# Side-chain changes in a minibinder against PpsA

The target was a sequence from the Streptomyces phthiocerol/phenolphthiocerol synthesis type I polyketide synthase PpsA: MTEATVTDTAADDTSATPGSVTSPQAIRSWLVDRVAYYLERTPADIDAGAELAEMGLDSVYALTLCGDVEDRFGLVVEPTMAWDHPTIDAITAHLAAELAR

The starting design was a helical minibinder of 87 residues: SEEVVALIEKHLPALLILFGIYASLADGNVEAYRRIREKYGDEDVARAYREWRKFRRRFLEMPREERREIRRRVYERAEEFIRRILQ

Here is the predicted structure of the unmutated complex.
Amino acid sequence: MTEATVTDTAADDTSATPGSVTSPQAIRSWLVDRVAYYLERTPADIDAGAELAEMGLDSVYALTLCGDVEDRFGLVVEPTMAWDHPTIDAITAHLAAELAR
Amino acid sequence: SEEVVALIEKHLPALLILFGIYASLADGNVEAYRRIREKYGDEDVARAYREWRKFRRRFLEMPREERREIRRRVYERAEEFIRRILQ
């Protein structure tokens, strides 16, 4: 273990960003839950590596996801986000990078 | 339903820009995309996106059957828009 771990500060007590909200795992889990809701499936049935269009996510829900991401994370995202990053894993990586800036 | 039609018509200019872009990208229709972006610059797209956020909130509040109808109609309108922009 190095001098600091990703969790050496509590998620709820410092001027640091909320660690649980911005972790790649937390972002991925939230995206799985949102896509599951849009597609009317359980989260366990969502493959985060599969292409969203192949799972049935249409452009209306793709744009809905953009707005939900902006509301959840306080980011501005391009309306083409799900086209540019066509899997939950790709969106997760993109959002994690945006939140780290 | 009449509520679905009214909602789509209220936001139609923004929906056409955004879903025209999305459909042209999905189809690999480079000419449609190019023509849309020649007519609608970054400020137009940003304004359309803000208007669409208002649509999104109402869309998410609607019953499942109306959401399916909206999705179908939006695709139909976007396809019509692309055909016209390519003329």

The site centred on a target helix bearing S59, V60, Y61, L63 and T64. Target P79 and W83 formed a hydrophobic patch to one side, while E40, D58, D68, E70 and D71 made an acidic rim. The binder covered this surface with its first, third and fourth helices.

All structures, and all verdicts on whether binding rose, fell or held steady, were computed rather than measured. Each step altered the best design so far, called the incumbent, and was compared with it.

## The acidic rim and target S59

In step 1, the verdict on R56L+R64M+R68V+R71M was much worse predicted binding. All four binder arginines had formed salt bridges: R56 with target D68 and D71, R64 and R68 with target E40, and R71 with target D58. With hydrophobic residues in their place, the binder could not be reliably positioned. Lost charge complementarity was a plausible cause, although no single change could be blamed. The starting design remained the incumbent.

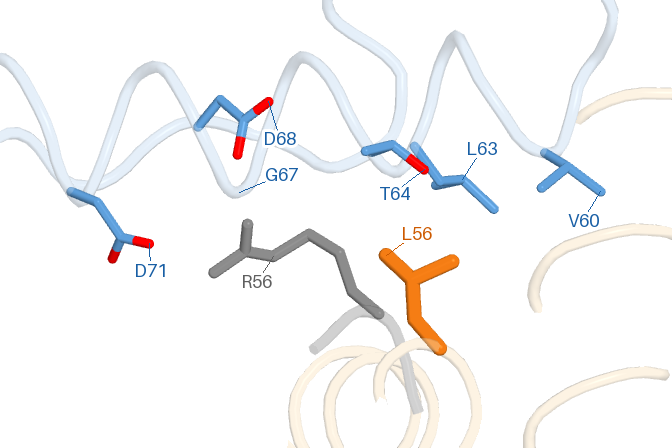
Binder change R56L, with the old side chain in gray, the new one in orange and target residues including T64, G67, D68 and D71 in blue. Only one of the repeated predictions is pictured each time, with dashes for its possible hydrogen bonds; the text counts only contacts that most of the models share.

In step 2, the F19Q substitution was roughly neutral for predicted affinity. On the binder's first helix, F19 had rested against target S59, V60 and L63. Glutamine touched only S59, but formed a hydrogen bond with it. The polar gain may have offset the lost hydrophobic contact, and the change was not kept.

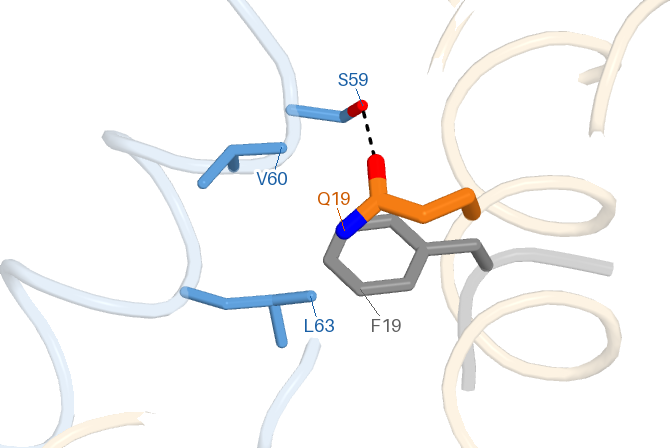
Binder change F19Q beside target S59, V60 and L63.

Applied to the incumbent in step 3, R68Y+R71K left computed binding about the same. On the binder's fourth helix, Y68 replaced a salt bridge to target E40 with a hydrogen bond. K71 preserved both the salt bridge to target D58 and the contact with target V60 and Y61. Lysine, like arginine, carries a positive charge on a long, partly hydrophobic chain, which probably made it an adequate substitute. Neither change was carried forward.

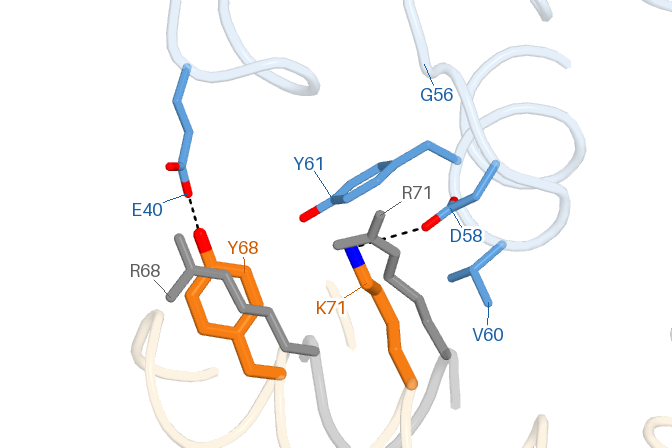
Binder changes R68Y+R71K with target E40, D58, V60 and Y61.

Carrying F19N in step 4, the binder was predicted to attach far more firmly. Asparagine gave up the ring's packing against target S59, V60 and L63 for a hydrogen bond to S59. Elsewhere, binder Y49 gained a hydrogen bond to the backbone of target V77, while binder R53 lost its salt bridge to target D71 and binder Y75 loosened its hold on target D58 and S59.

Glutamine had also bonded to target S59 without a benefit, so the bond alone could not explain the result. The shorter asparagine may have placed its amide with less crowding or less loss of flexibility. This variant became the incumbent.

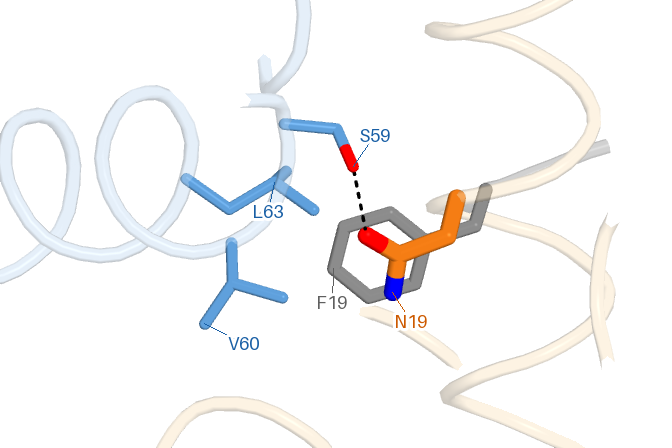
Binder change F19N beside target S59, V60 and L63.

## The central target helix and its flanks

Step 5 set R71W against the incumbent, and modelled binding was much weaker. Binder R71 had paired with target D58 while lying across target V60 and Y61. Tryptophan still touched these residues and hydrogen-bonded to D58, but a neutral ring cannot form a salt bridge. Together with the tolerated lysine, this suggested that position 71 needed a positive charge. Arginine was retained.

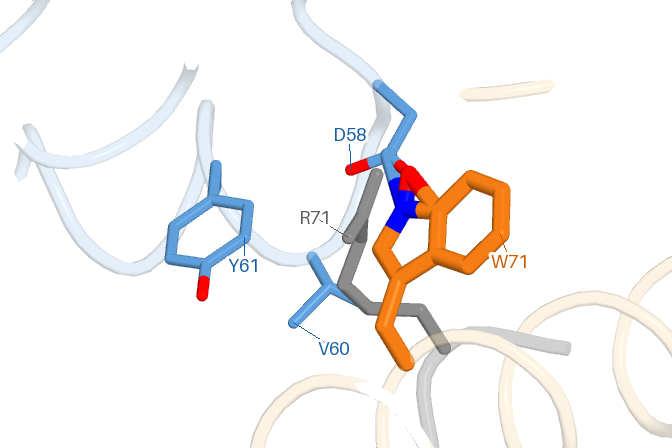
Binder change R71W with target D58, V60 and Y61.

All told, the N19F+K39L+W52F+P63D variant of step 6 was expected to bind far more weakly. Phenylalanine at binder position 19 recovered its old packing and lost the hydrogen bond to target S59. Binder F52 touched target L63, as tryptophan had, and also T64. Binder positions 39 and 63 had no consistent contact with the target before or after. The reversal of step 4 was the likeliest cause, though the other changes could have contributed, and the set was dropped.

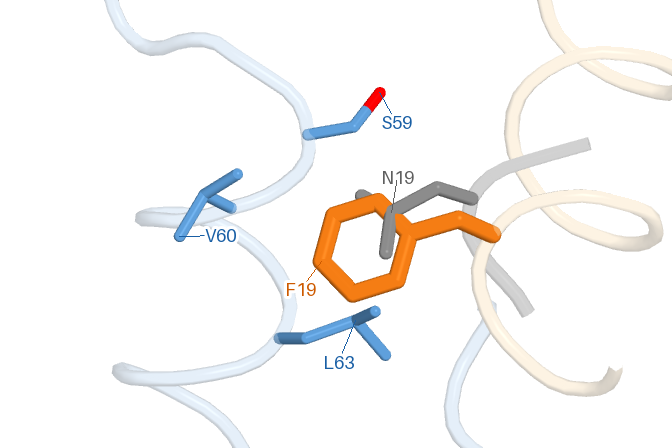
Binder change N19F beside target S59, V60 and L63.

For L25N+V74W in step 7, the prediction was, in short, much worse binding. On the binder's first helix, L25 had leaned on target W83, a contact that asparagine did not maintain. On the fourth helix, W74 met target V60 just as valine had, but binder R64 lost its salt bridge to target E40. Either the missing hydrophobic contact or the added bulk could have been responsible. The incumbent stood.

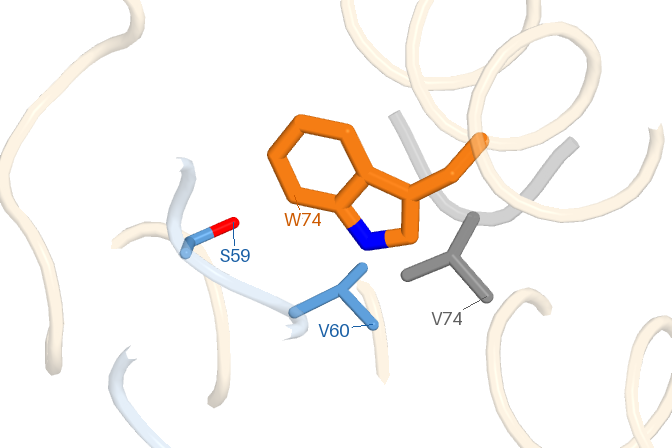
Binder change V74W near target S59 and V60.

In step 8, the W52F+R56N+R67L+R71N substitutions sharply reduced predicted affinity. Binder N56 hydrogen-bonded to target T64 but lacked the salt bridges to target D68 and D71. Binder L67 only grazed target Y61, where arginine had made a hydrogen bond, and binder F52 again lay against target L63 and T64. Binder N71 offered target D58 a hydrogen bond in place of a salt bridge. That last loss echoed step 5, although its share could not be separated here. None of the changes was kept.

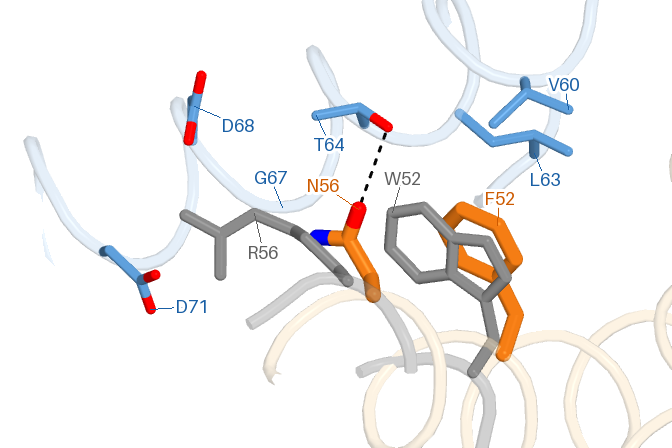
Binder changes W52F+R56N with target L63, T64, D68 and D71.

Applied to the incumbent in step 9, R47E was essentially binding-neutral in the model. Position 47 lay on the binder's third helix, and neither arginine nor glutamate engaged the target there. Its distance from the interface probably explained why a charge reversal was tolerated despite the acidic site. The change was not adopted.

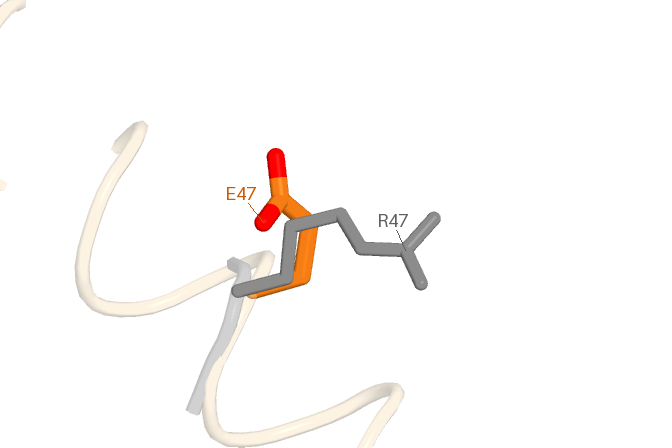
Binder change R47E, with no target residue near enough to be drawn.

## Around target Y61 and W83

With L25S+L60F in step 10, the binder was expected to attach far less firmly. Binder L25 had covered target W83, and binder L60, on the third helix, had rested on target T64. The variant gave no dependable bound structure, so its new contacts were unknown. Serine may have been too small and polar for the tryptophan ring, or phenylalanine too bulky for the space at T64. Both leucines stayed.

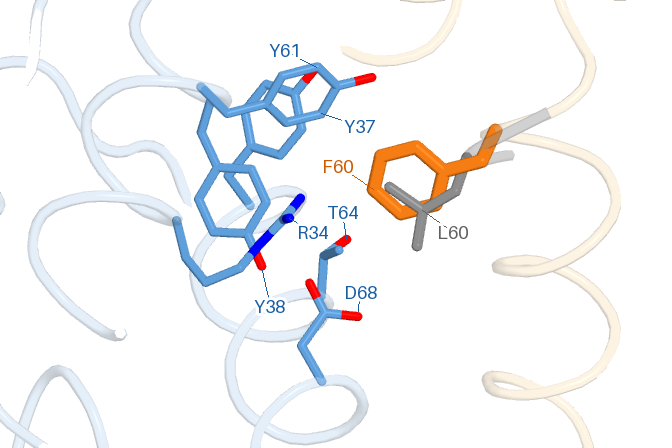
Binder change L60F with target Y37, Y38, Y61 and T64.

Against the incumbent, Y22M+F59E+L60M+R67I in step 11 was computed to be far weaker. Binder Y22 had nestled among target S59, A62, A82 and W83 and hydrogen-bonded to the W83 backbone. Binder F59 had covered target V60 and Y61, with binder L60 on target T64 and binder R67 bonded to target Y61. Again, no convincing placement emerged. Methionine lacks tyrosine's hydroxyl, and glutamate is a poor match for a hydrophobic patch ringed by acids, but neither effect was tested alone. The set was discarded.

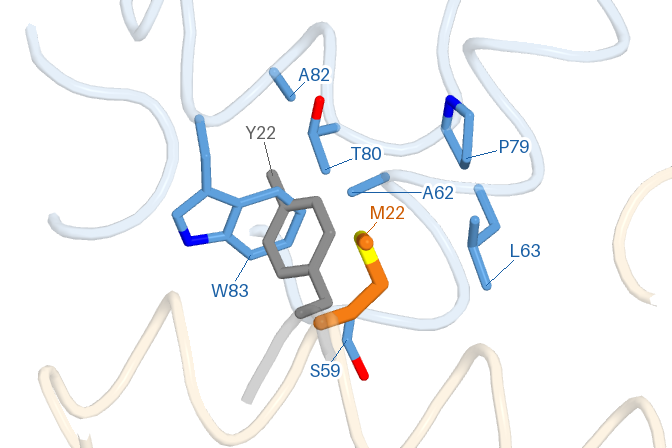
Binder change Y22M among target S59, A62, A82 and W83.

Overall, the F59Y variant of step 12 was predicted to bind much more weakly. Tyrosine kept phenylalanine's packing against target V60 and Y61 and even added a hydrogen bond to Y61, while binder Y49 lost its bond to the backbone of target V77. These contacts did not readily explain so large a drop. The hydroxyl may have been costly to bury, or may have shifted the interface. Phenylalanine was retained.

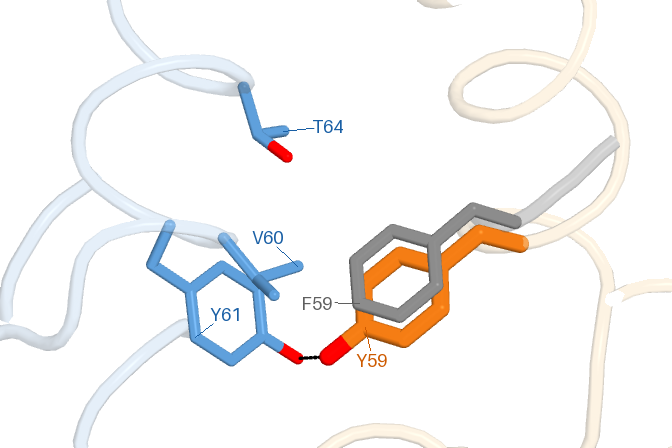
Binder change F59Y with target V60, Y61 and T64.

The verdict on W52T+R71F in step 13 was far worse expected binding. The changes removed the binder tryptophan that lay on target L63 and the binder arginine that paired with target D58, and the complex could no longer be modelled with confidence. The result fitted a need for charge at position 71, though threonine could also have played a part. The incumbent still carried only F19N.

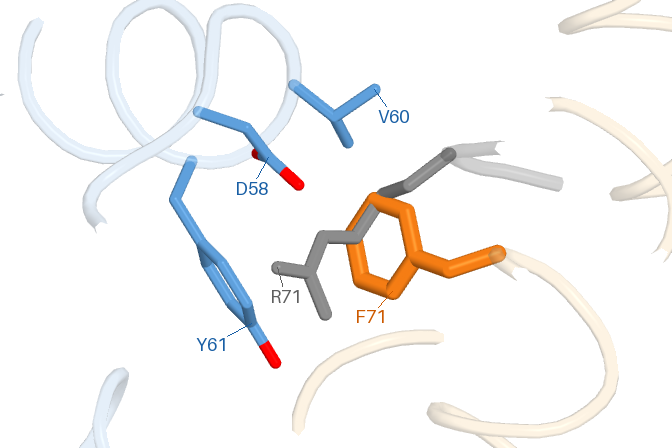
Binder change R71F with target D58, V60 and Y61.

## Along the target helix from L63 to E70

In step 14, the W52Q+R67Q substitutions enhanced predicted affinity. Binder Q52 still touched target L63, and binder Q67 preserved the hydrogen bond to target Y61. Nearby, binder F55 gained contact with target V60, and binder R64 settled against target Y37 and bonded to its backbone. The smaller side chains may have let the helices seat more closely, although neither change could be credited alone. Both joined F19N in the new incumbent.

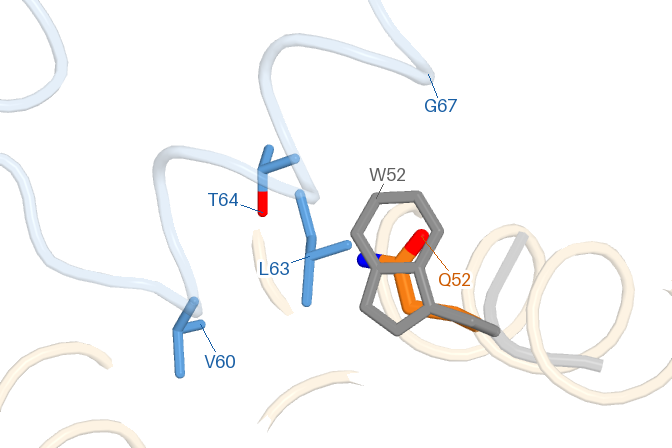
Binder change W52Q with target V60, L63, T64 and G67.

Applied to this incumbent in step 15, R56Q made little difference to computed binding. The binder's salt bridges to target D68 and D71 gave way to hydrogen bonds with target D68 and the backbone of target T64, while packing against T64 and G67 persisted. The new bonds apparently compensated, suggesting that charge was dispensable at position 56. The incumbent was unchanged.

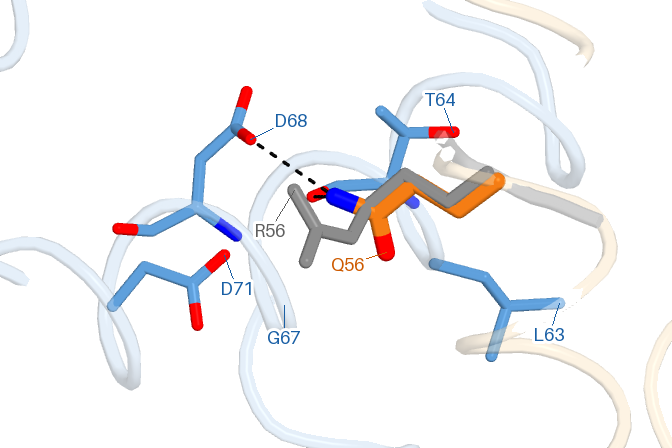
Binder change R56Q with target T64, G67, D68 and D71.

Carrying A23I+A26E+Y49R+R56Q in step 16, the binder was predicted to attach more firmly. On its third helix, Y49 had touched target C66, E70 and P79 and hydrogen-bonded to target E70 and the V77 backbone. Arginine kept the P79 contact and formed a salt bridge with E70. Binder Q56 made the same hydrogen bonds as in step 15.

On the binder's first helix, I23 brushed target S59, which alanine had not steadily reached. Binder E26 lightly touched target A53, L57 and W83, where alanine had only skimmed W83. Binder L25 gained contact with target T80, while binder Q52 and F55 lost theirs with target L63 and V60, respectively. The new salt bridge was a plausible contributor, but no variant isolated it. All four changes were kept.

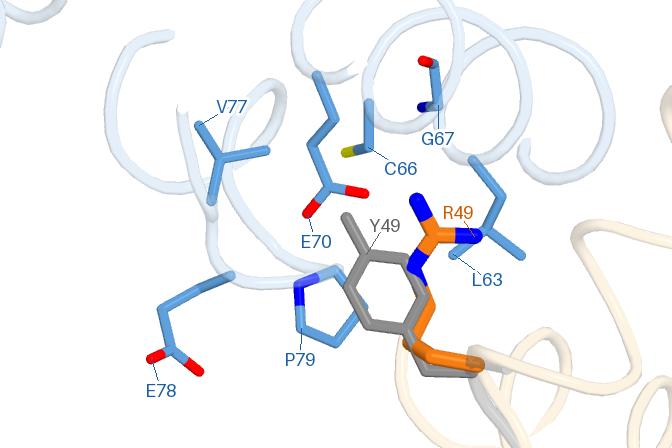
Binder change Y49R with target C66, E70, V77 and P79.

## The whole interface

The best design overall carried F19N+A23I+A26E+Y49R+W52Q+R56Q+R67Q. Its interface was modelled with confidence, and its predicted binding was far better than that of the starting design.

Its sequence was: SEEVVALIEKHLPALLILNGIYISLEDGNVEAYRRIREKYGDEDVARARREQRKFQRRFLEMPREEQREIRRRVYERAEEFIRRILQ

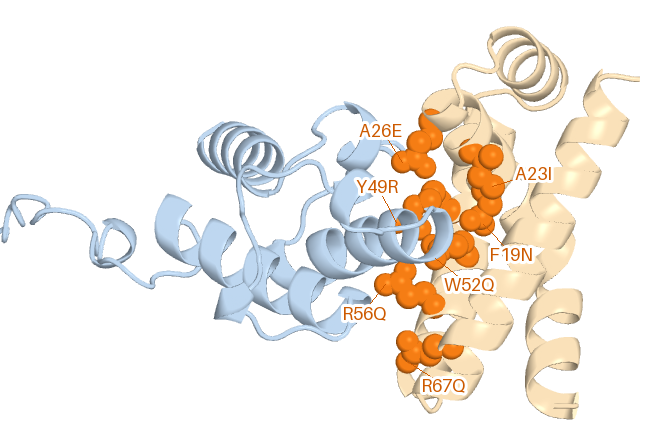
The final complex, with the target in pale blue, the binder in pale orange and the side chains that differ from the start as orange spheres.

Around the centre of the site, the predictions favored a short amide, asparagine, at binder position 19 to bond with target S59. They also favored phenylalanine at binder position 59 over target V60 and Y61, and a long, positively charged side chain at binder position 71 beside target D58. The best design kept Y22 and L25 against target W83 and L60 against target T64, although these aromatic and aliphatic residues were only ever replaced in combinations.

Toward the rim, the favored design placed binder R49 and R53 at target E70, and binder R64 and R68 at target E40. Neutral glutamine sufficed at binder positions 52, 56 and 67.

The predictions argued against an uncharged residue at binder position 71, an added hydroxyl at position 59, and wholesale replacement of the interface arginines with hydrophobic residues. With less certainty, they also disfavored a small polar residue at binder position 25.